Designing a Minibinder for a TonB C-Terminal Domain

A lone tryptophan, in a loop just past a helix, marked the binding site on the target, a TonB C-terminal domain-containing protein from Hyphomonas sp. Nearby, the helix and an adjacent strand presented alanines and phenylalanines. All structures and binding effects described here were inferred by computation, not observed.

Target sequence: MLRQTPATVVVIFIVDENGRVQDPKVQRTTNPSFDRSALAAIKQWKFEPAKVQGRSVSSRLRQSFSFENNT

Starting binder: QRYDYFRHTDRIRRADGGGVVSVTFTFEDDPSRSPEELERVRELARERARERGREVTSDEEFFDVALDAFGEAMEQVREEAR

The 82-residue binder met this surface mainly through its second helix and second strand. Each step made two swaps in the parent sequence, the best design up to that point.

Step 1. Swapping Phe25 to Tyr and Leu67 to Phe was predicted to impair binding. In the parent, Phe25 on the second strand had rested against target Gln63, and Leu67 on the second helix against target Ala41 and Phe65. The variant had no reliable pose, so crowding by the larger side chains was only a possibility.

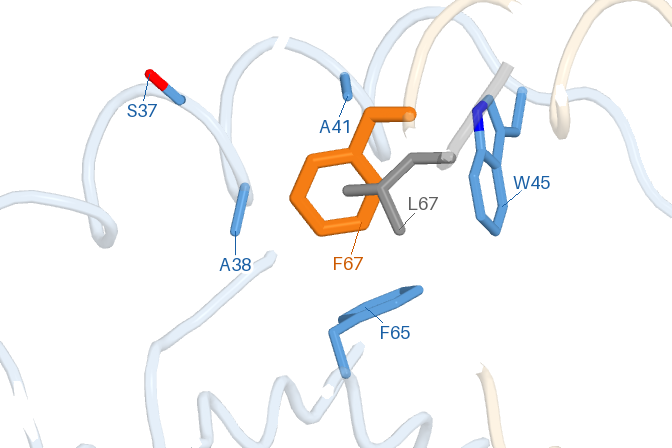
Leu67 to Phe near target Ala41, Trp45 and Phe65, with the old side chain gray, the new one orange and target residues blue. In every panel, a dashed line is a polar contact in that particular model; the description keeps to bonds found in a majority of the models.

Step 2. Leu67 to Tyr with Arg78 to His gave a poorer predicted binder, which could not be placed confidently. Arg78, on the second helix, had formed a salt bridge with target Glu48. Histidine, shorter and mostly uncharged, was unlikely to keep it, while tyrosine brought bulk and a hydroxyl to a nonpolar patch.

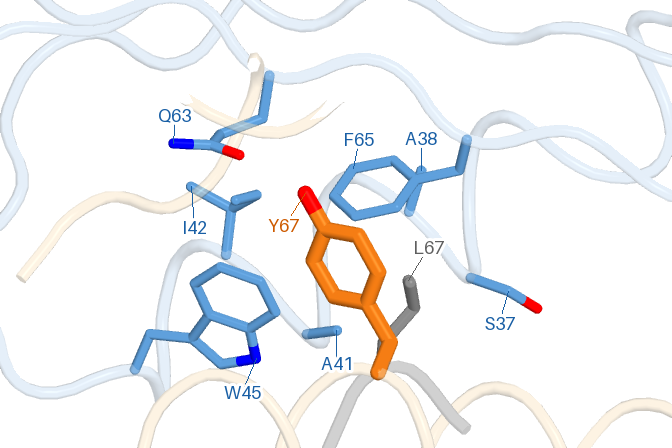
Leu67 to Tyr, laid onto the parent's pose, near target Ala41, Trp45 and Phe65.

Step 3. Changing Phe25 to Ser and Arg78 to Tyr was also predicted to impair binding, and no dependable pose emerged. Serine offered little surface to target Gln63, and tyrosine had no positive charge for target Glu48; either could have mattered.

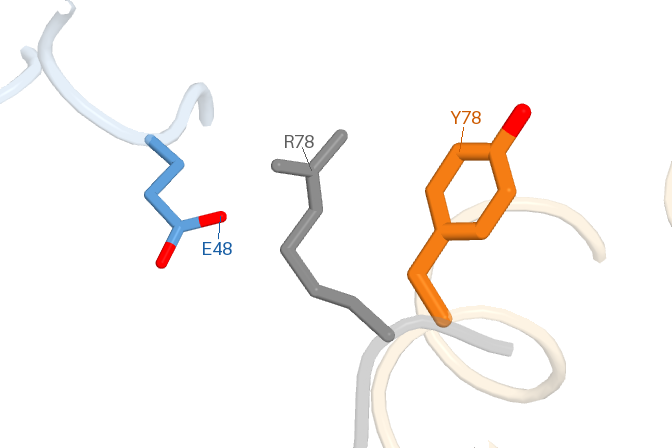
Arg78 to Tyr, laid onto the parent's pose, beside target Glu48.

Step 4. Glu60 to Arg and Phe63 to Tyr, both in the second helix, were together predicted to improve binding. Glu60 had only grazed the target, whereas Arg60 lay against target Phe34 and hydrogen-bonded to the backbone of Ser33. Tyr63 kept target Phe34 but traded Ser37, Ala38 and Phe65 for Phe67 and Glu68, bonding to the latter's backbone. Longer polar reach may have helped at either position. This became the parent sequence.

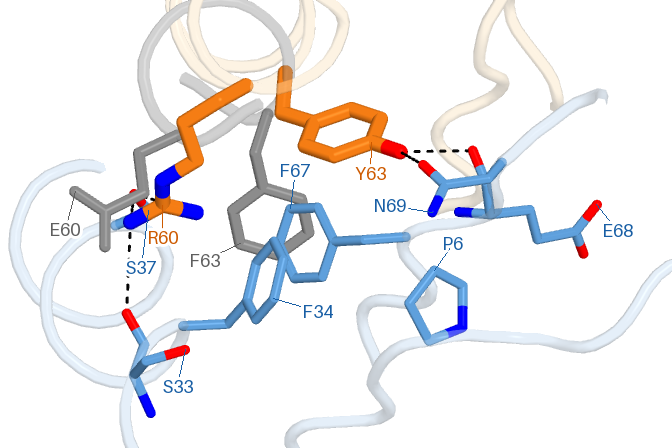
Phe63 to Tyr and Glu60 to Arg near target Ser33, Phe34, Phe67 and Glu68.

Step 5. With Arg13 to Leu and Met74 to Phe, the design was a far poorer predicted binder, lacking a trustworthy pose. Arg13, in a loop, had made no lasting target contact. Met74, on the second helix, had leaned on target Phe47, where a rigid ring perhaps fitted less easily than flexible methionine.

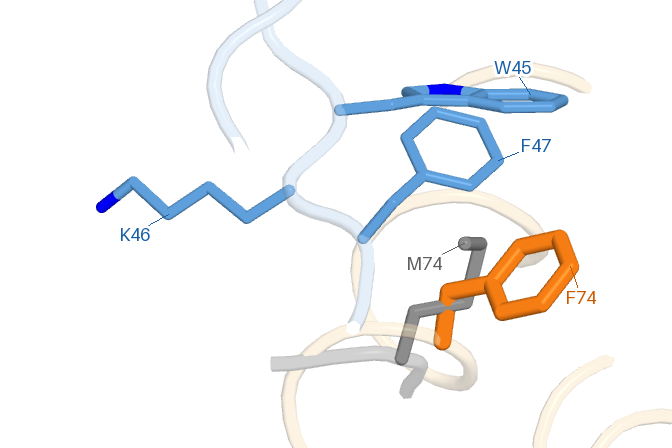
Met74 to Phe near target Trp45, Lys46 and Phe47.

Step 6. Asp59 to Glu with Glu75 to Ala, both in the second helix, was predicted to impair binding. The longer Glu59 turned a glancing contact with target Asn69 into packing and a hydrogen bond, but Ala75 lost a faint contact with target Lys46. Removing a negative charge near that lysine may have outweighed the gain.

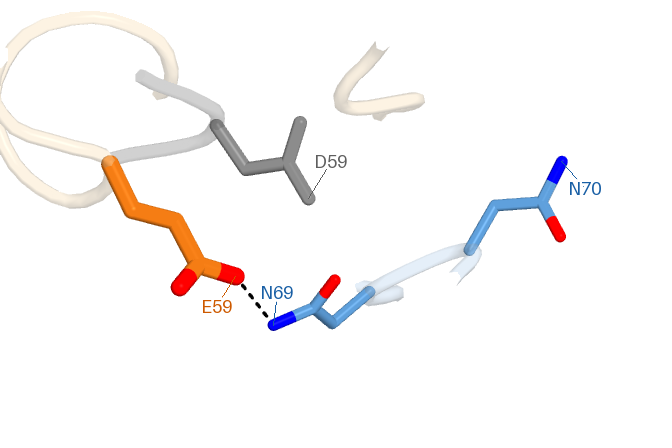
Asp59 to Glu beside target Asn69 and Asn70.

Step 7. Phe25 to Tyr and Phe70 to His produced a much poorer predicted binder, with no reliable pose. Both phenylalanines had pressed against target Trp45, Phe70 from the second helix. More polar rings plausibly suited its broad indole surface less well.

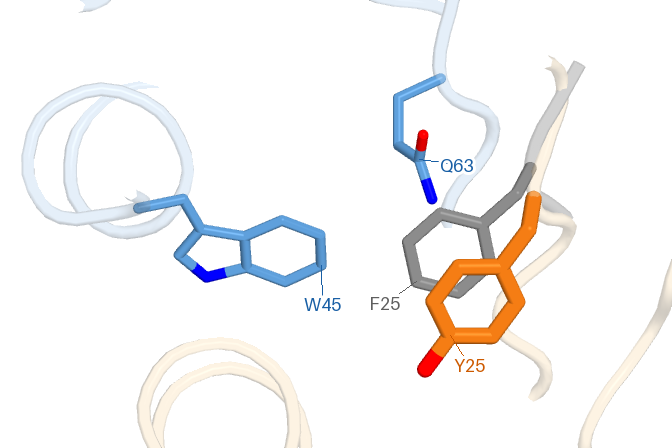
Phe25 to Tyr near target Trp45 and Gln63.

Step 8. Returning Tyr63 to Phe while swapping Asp64 to Arg was predicted to improve binding. Phe63 gave up target Glu68 but settled among Phe34, Ser37, Ala38, Phe65 and Phe67, a largely nonpolar cluster. Asp64 had hydrogen-bonded to target Ser37; Arg64 instead lay along Ser37, Ala40 and Ala41, its long aliphatic stem apparently suiting these small residues. Binder Thr24 also gained a backbone hydrogen bond with target Gln63. The new parent sequence carried Arg60, Phe63 and Arg64.

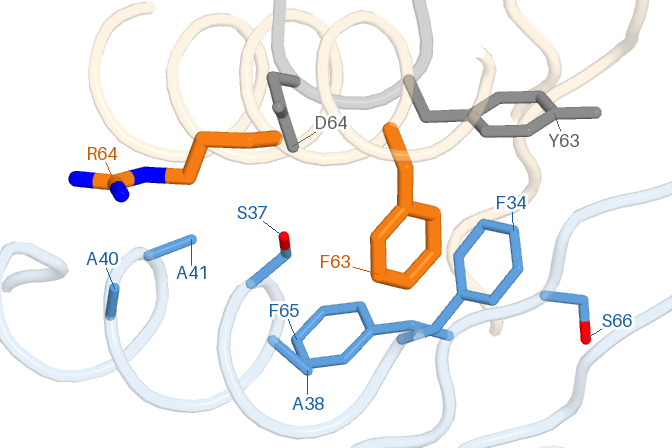
Tyr63 to Phe and Asp64 to Arg near target Phe34, Ser37, Ala40, Ala41 and Phe65.

Step 9. Leu67 to Gly with Gly71 to Ala was predicted to impair binding severely, leaving the pose uncertain. Glycine removed the side chain that had covered target Ala38, Ala41 and Phe65, and it tends to destabilize helices. One turn along, alanine added a methyl where Gly71 had skimmed target Trp45, possibly crowding it.

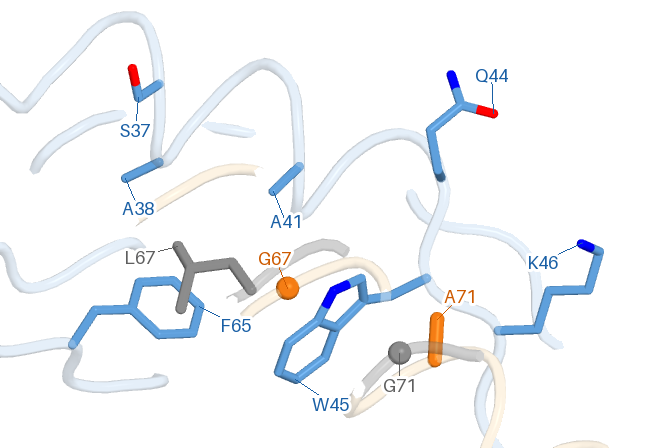
Leu67 to Gly and Gly71 to Ala, laid onto the parent's pose, near target Ala41, Trp45 and Phe65.

Step 10. Val20 to Thr and Glu28 to Tyr left predicted binding about the same. On the second strand, Thr20 paired its backbone with target Asn70 rather than Glu68. In the following loop, Tyr28 rested on target Arg62, where Glu28 had merely brushed Leu61. Backbone bonds from binder Ser22 and Thr24 disappeared, perhaps cancelling the gains. The parent sequence was retained.

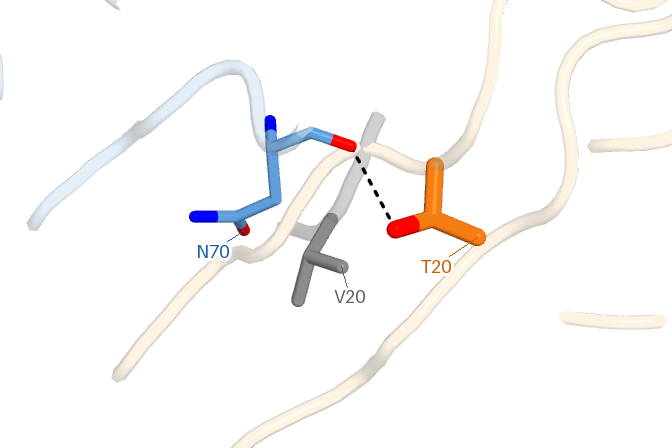
Val20 to Thr beside target Asn70, with the parent laid onto the new pose.

Step 11. Gly19 to Asp and Val23 to Ala, both in the second strand, made a poorer predicted binder. Asp19 lost glycine's light contacts with target Phe67 through Asn70, and Ala23 met target Phe67 instead of Phe65. The pose shifted, and binder Val20, Ser22 and Thr24 lost their backbone bonds to the target. Alanine, a weaker strand former than valine, may have loosened the pairing.

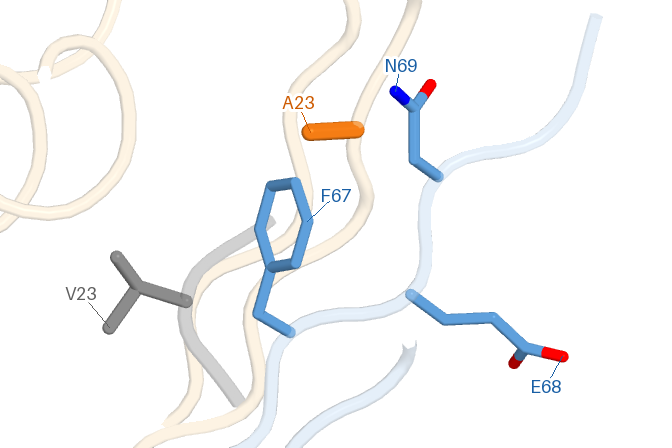
Val23 to Ala near target Phe67, Glu68 and Asn69, with the parent laid onto the new pose.

Step 12. Phe63 to Leu combined with Leu67 to Arg was predicted to impair binding greatly, and no confident placement was found. Both original side chains had contacted target Ala38 and Phe65. Shrinking one and charging the other probably undermined this hydrophobic center.

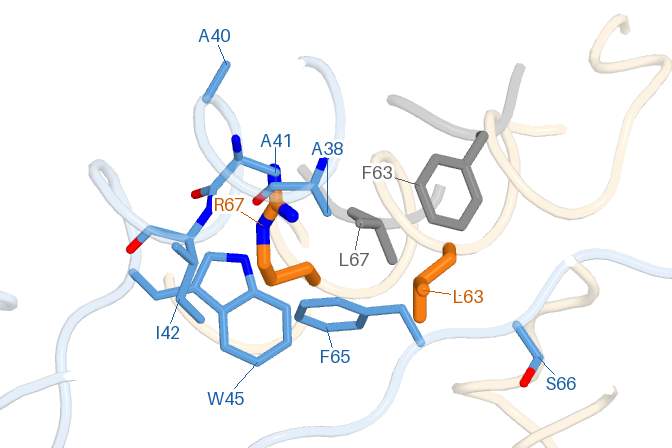
Leu67 to Arg and Phe63 to Leu, laid onto the parent's pose, near target Ala38, Ala41, Trp45 and Phe65.

Step 13. After Asp59 to His and Asp68 to Trp, predicted binding was far poorer. His59 exchanged a hydrogen bond with target Gln4 for one with Asn69, kept Phe67 and reached Leu2. Trp68, despite its size, only grazed target Ala41, as aspartate had. Binder Arg64 lost target Ala40 and Ala41, perhaps displaced by the indole one turn away, and binder Thr24 lost its backbone bond.

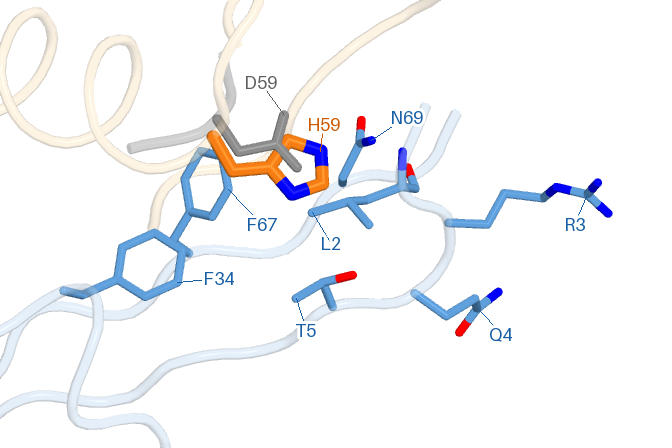
Asp59 to His near target Leu2, Gln4, Phe67 and Asn69.

Step 14. Phe25 to Val with Leu67 to Ile gave a far better predicted binder. Phe25 had by then scarcely reached target Gln63, whereas Val25 packed against Phe65. Ile67 kept target Ala41, Phe65 and a backbone bond with Trp45, and packed on that tryptophan instead of Ala38. The pose shifted: binder Val20 paired with target Asn70 instead of Glu68, and binder Arg14 and Val21 reached target Asn69. Compact, branched side chains may have allowed a closer fit, though neither swap was tested alone. This became the parent sequence.

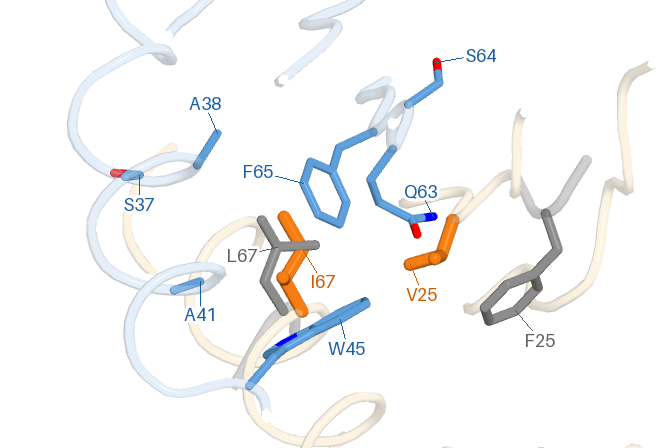
Leu67 to Ile and Phe25 to Val near target Ala41, Trp45, Gln63 and Phe65.

Step 15. Asp4 to Pro and Ser32 to Glu were predicted to impair binding sharply. Neither position held a steady target contact before or after, yet the pose moved and binder Val20 returned to target Glu68. Proline lacks a backbone amide hydrogen and may have distorted the binder's first strand, acting indirectly.

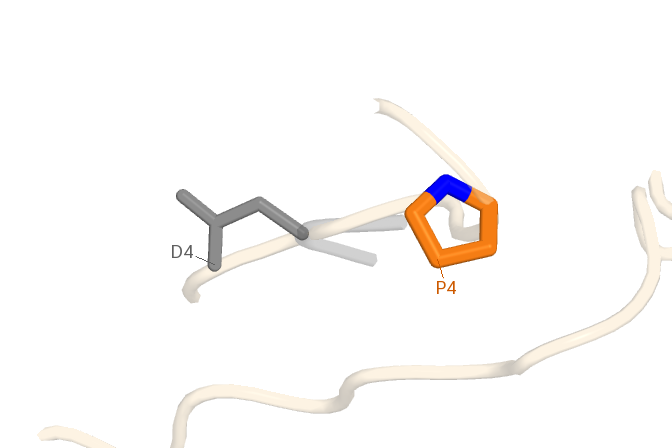
Asp4 to Pro, with the parent laid onto the new pose and no target residue close enough to draw.

Step 16. Asp29 to His with Ser32 to Glu, both loop swaps, yielded a poorer predicted binder. Asp29 had packed against target Leu61 and hydrogen-bonded to the backbone of Arg62; His29 kept neither contact. That loss was a plausible cause, although Glu32, still away from the target, could not be excluded.

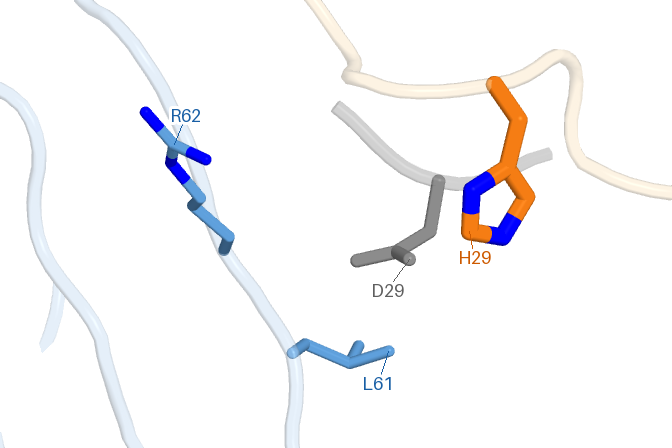
Asp29 to His near target Leu61 and Arg62.

The best design overall came from step 14. Carrying Phe25 to Val, Glu60 to Arg, Asp64 to Arg and Leu67 to Ile, it was a far better predicted binder than the start, with a confidently modelled interface.

Final binder: QRYDYFRHTDRIRRADGGGVVSVTVTFEDDPSRSPEELERVRELARERARERGREVTSDREFFRVAIDAFGEAMEQVREEAR

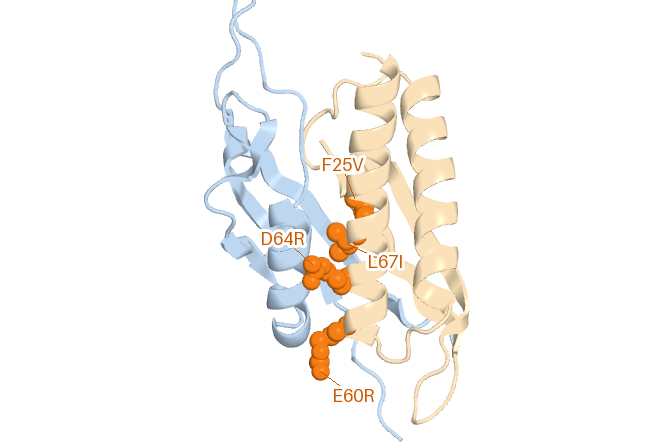
The final complex, with the target pale blue, the binder pale orange and side chains differing from the start as orange spheres.

Because swaps came in pairs, preferences at single positions remained inferences. The predictions favored a hydrophobic center: binder Phe63 among target Phe34, Phe65 and Phe67; a medium aliphatic side chain at binder position 67 against target Ala41, Trp45 and Phe65; Val25 on target Phe65; and Phe70 and Met74 on target Trp45. Alongside, binder Val20, Ser22, Thr24 and Thr26 paired their backbones with target Asn70, Glu68, Ser66 and Ser64.

At the rim, the predictions favored arginines at binder positions 60 and 64 lying over the target helix, aspartates at 29 and 59 bonding to target backbone, and complementary charges: binder Arg7, Glu28, Glu75 and Arg78 opposite target Glu68, Arg62, Lys46 and Glu48. They disfavored designs with an aromatic, charged or absent side chain at binder position 67, polar replacements at 25 or 70, a bulky ring at 68 or 74, loss of the charge at 75 or 78, or proline in the first strand.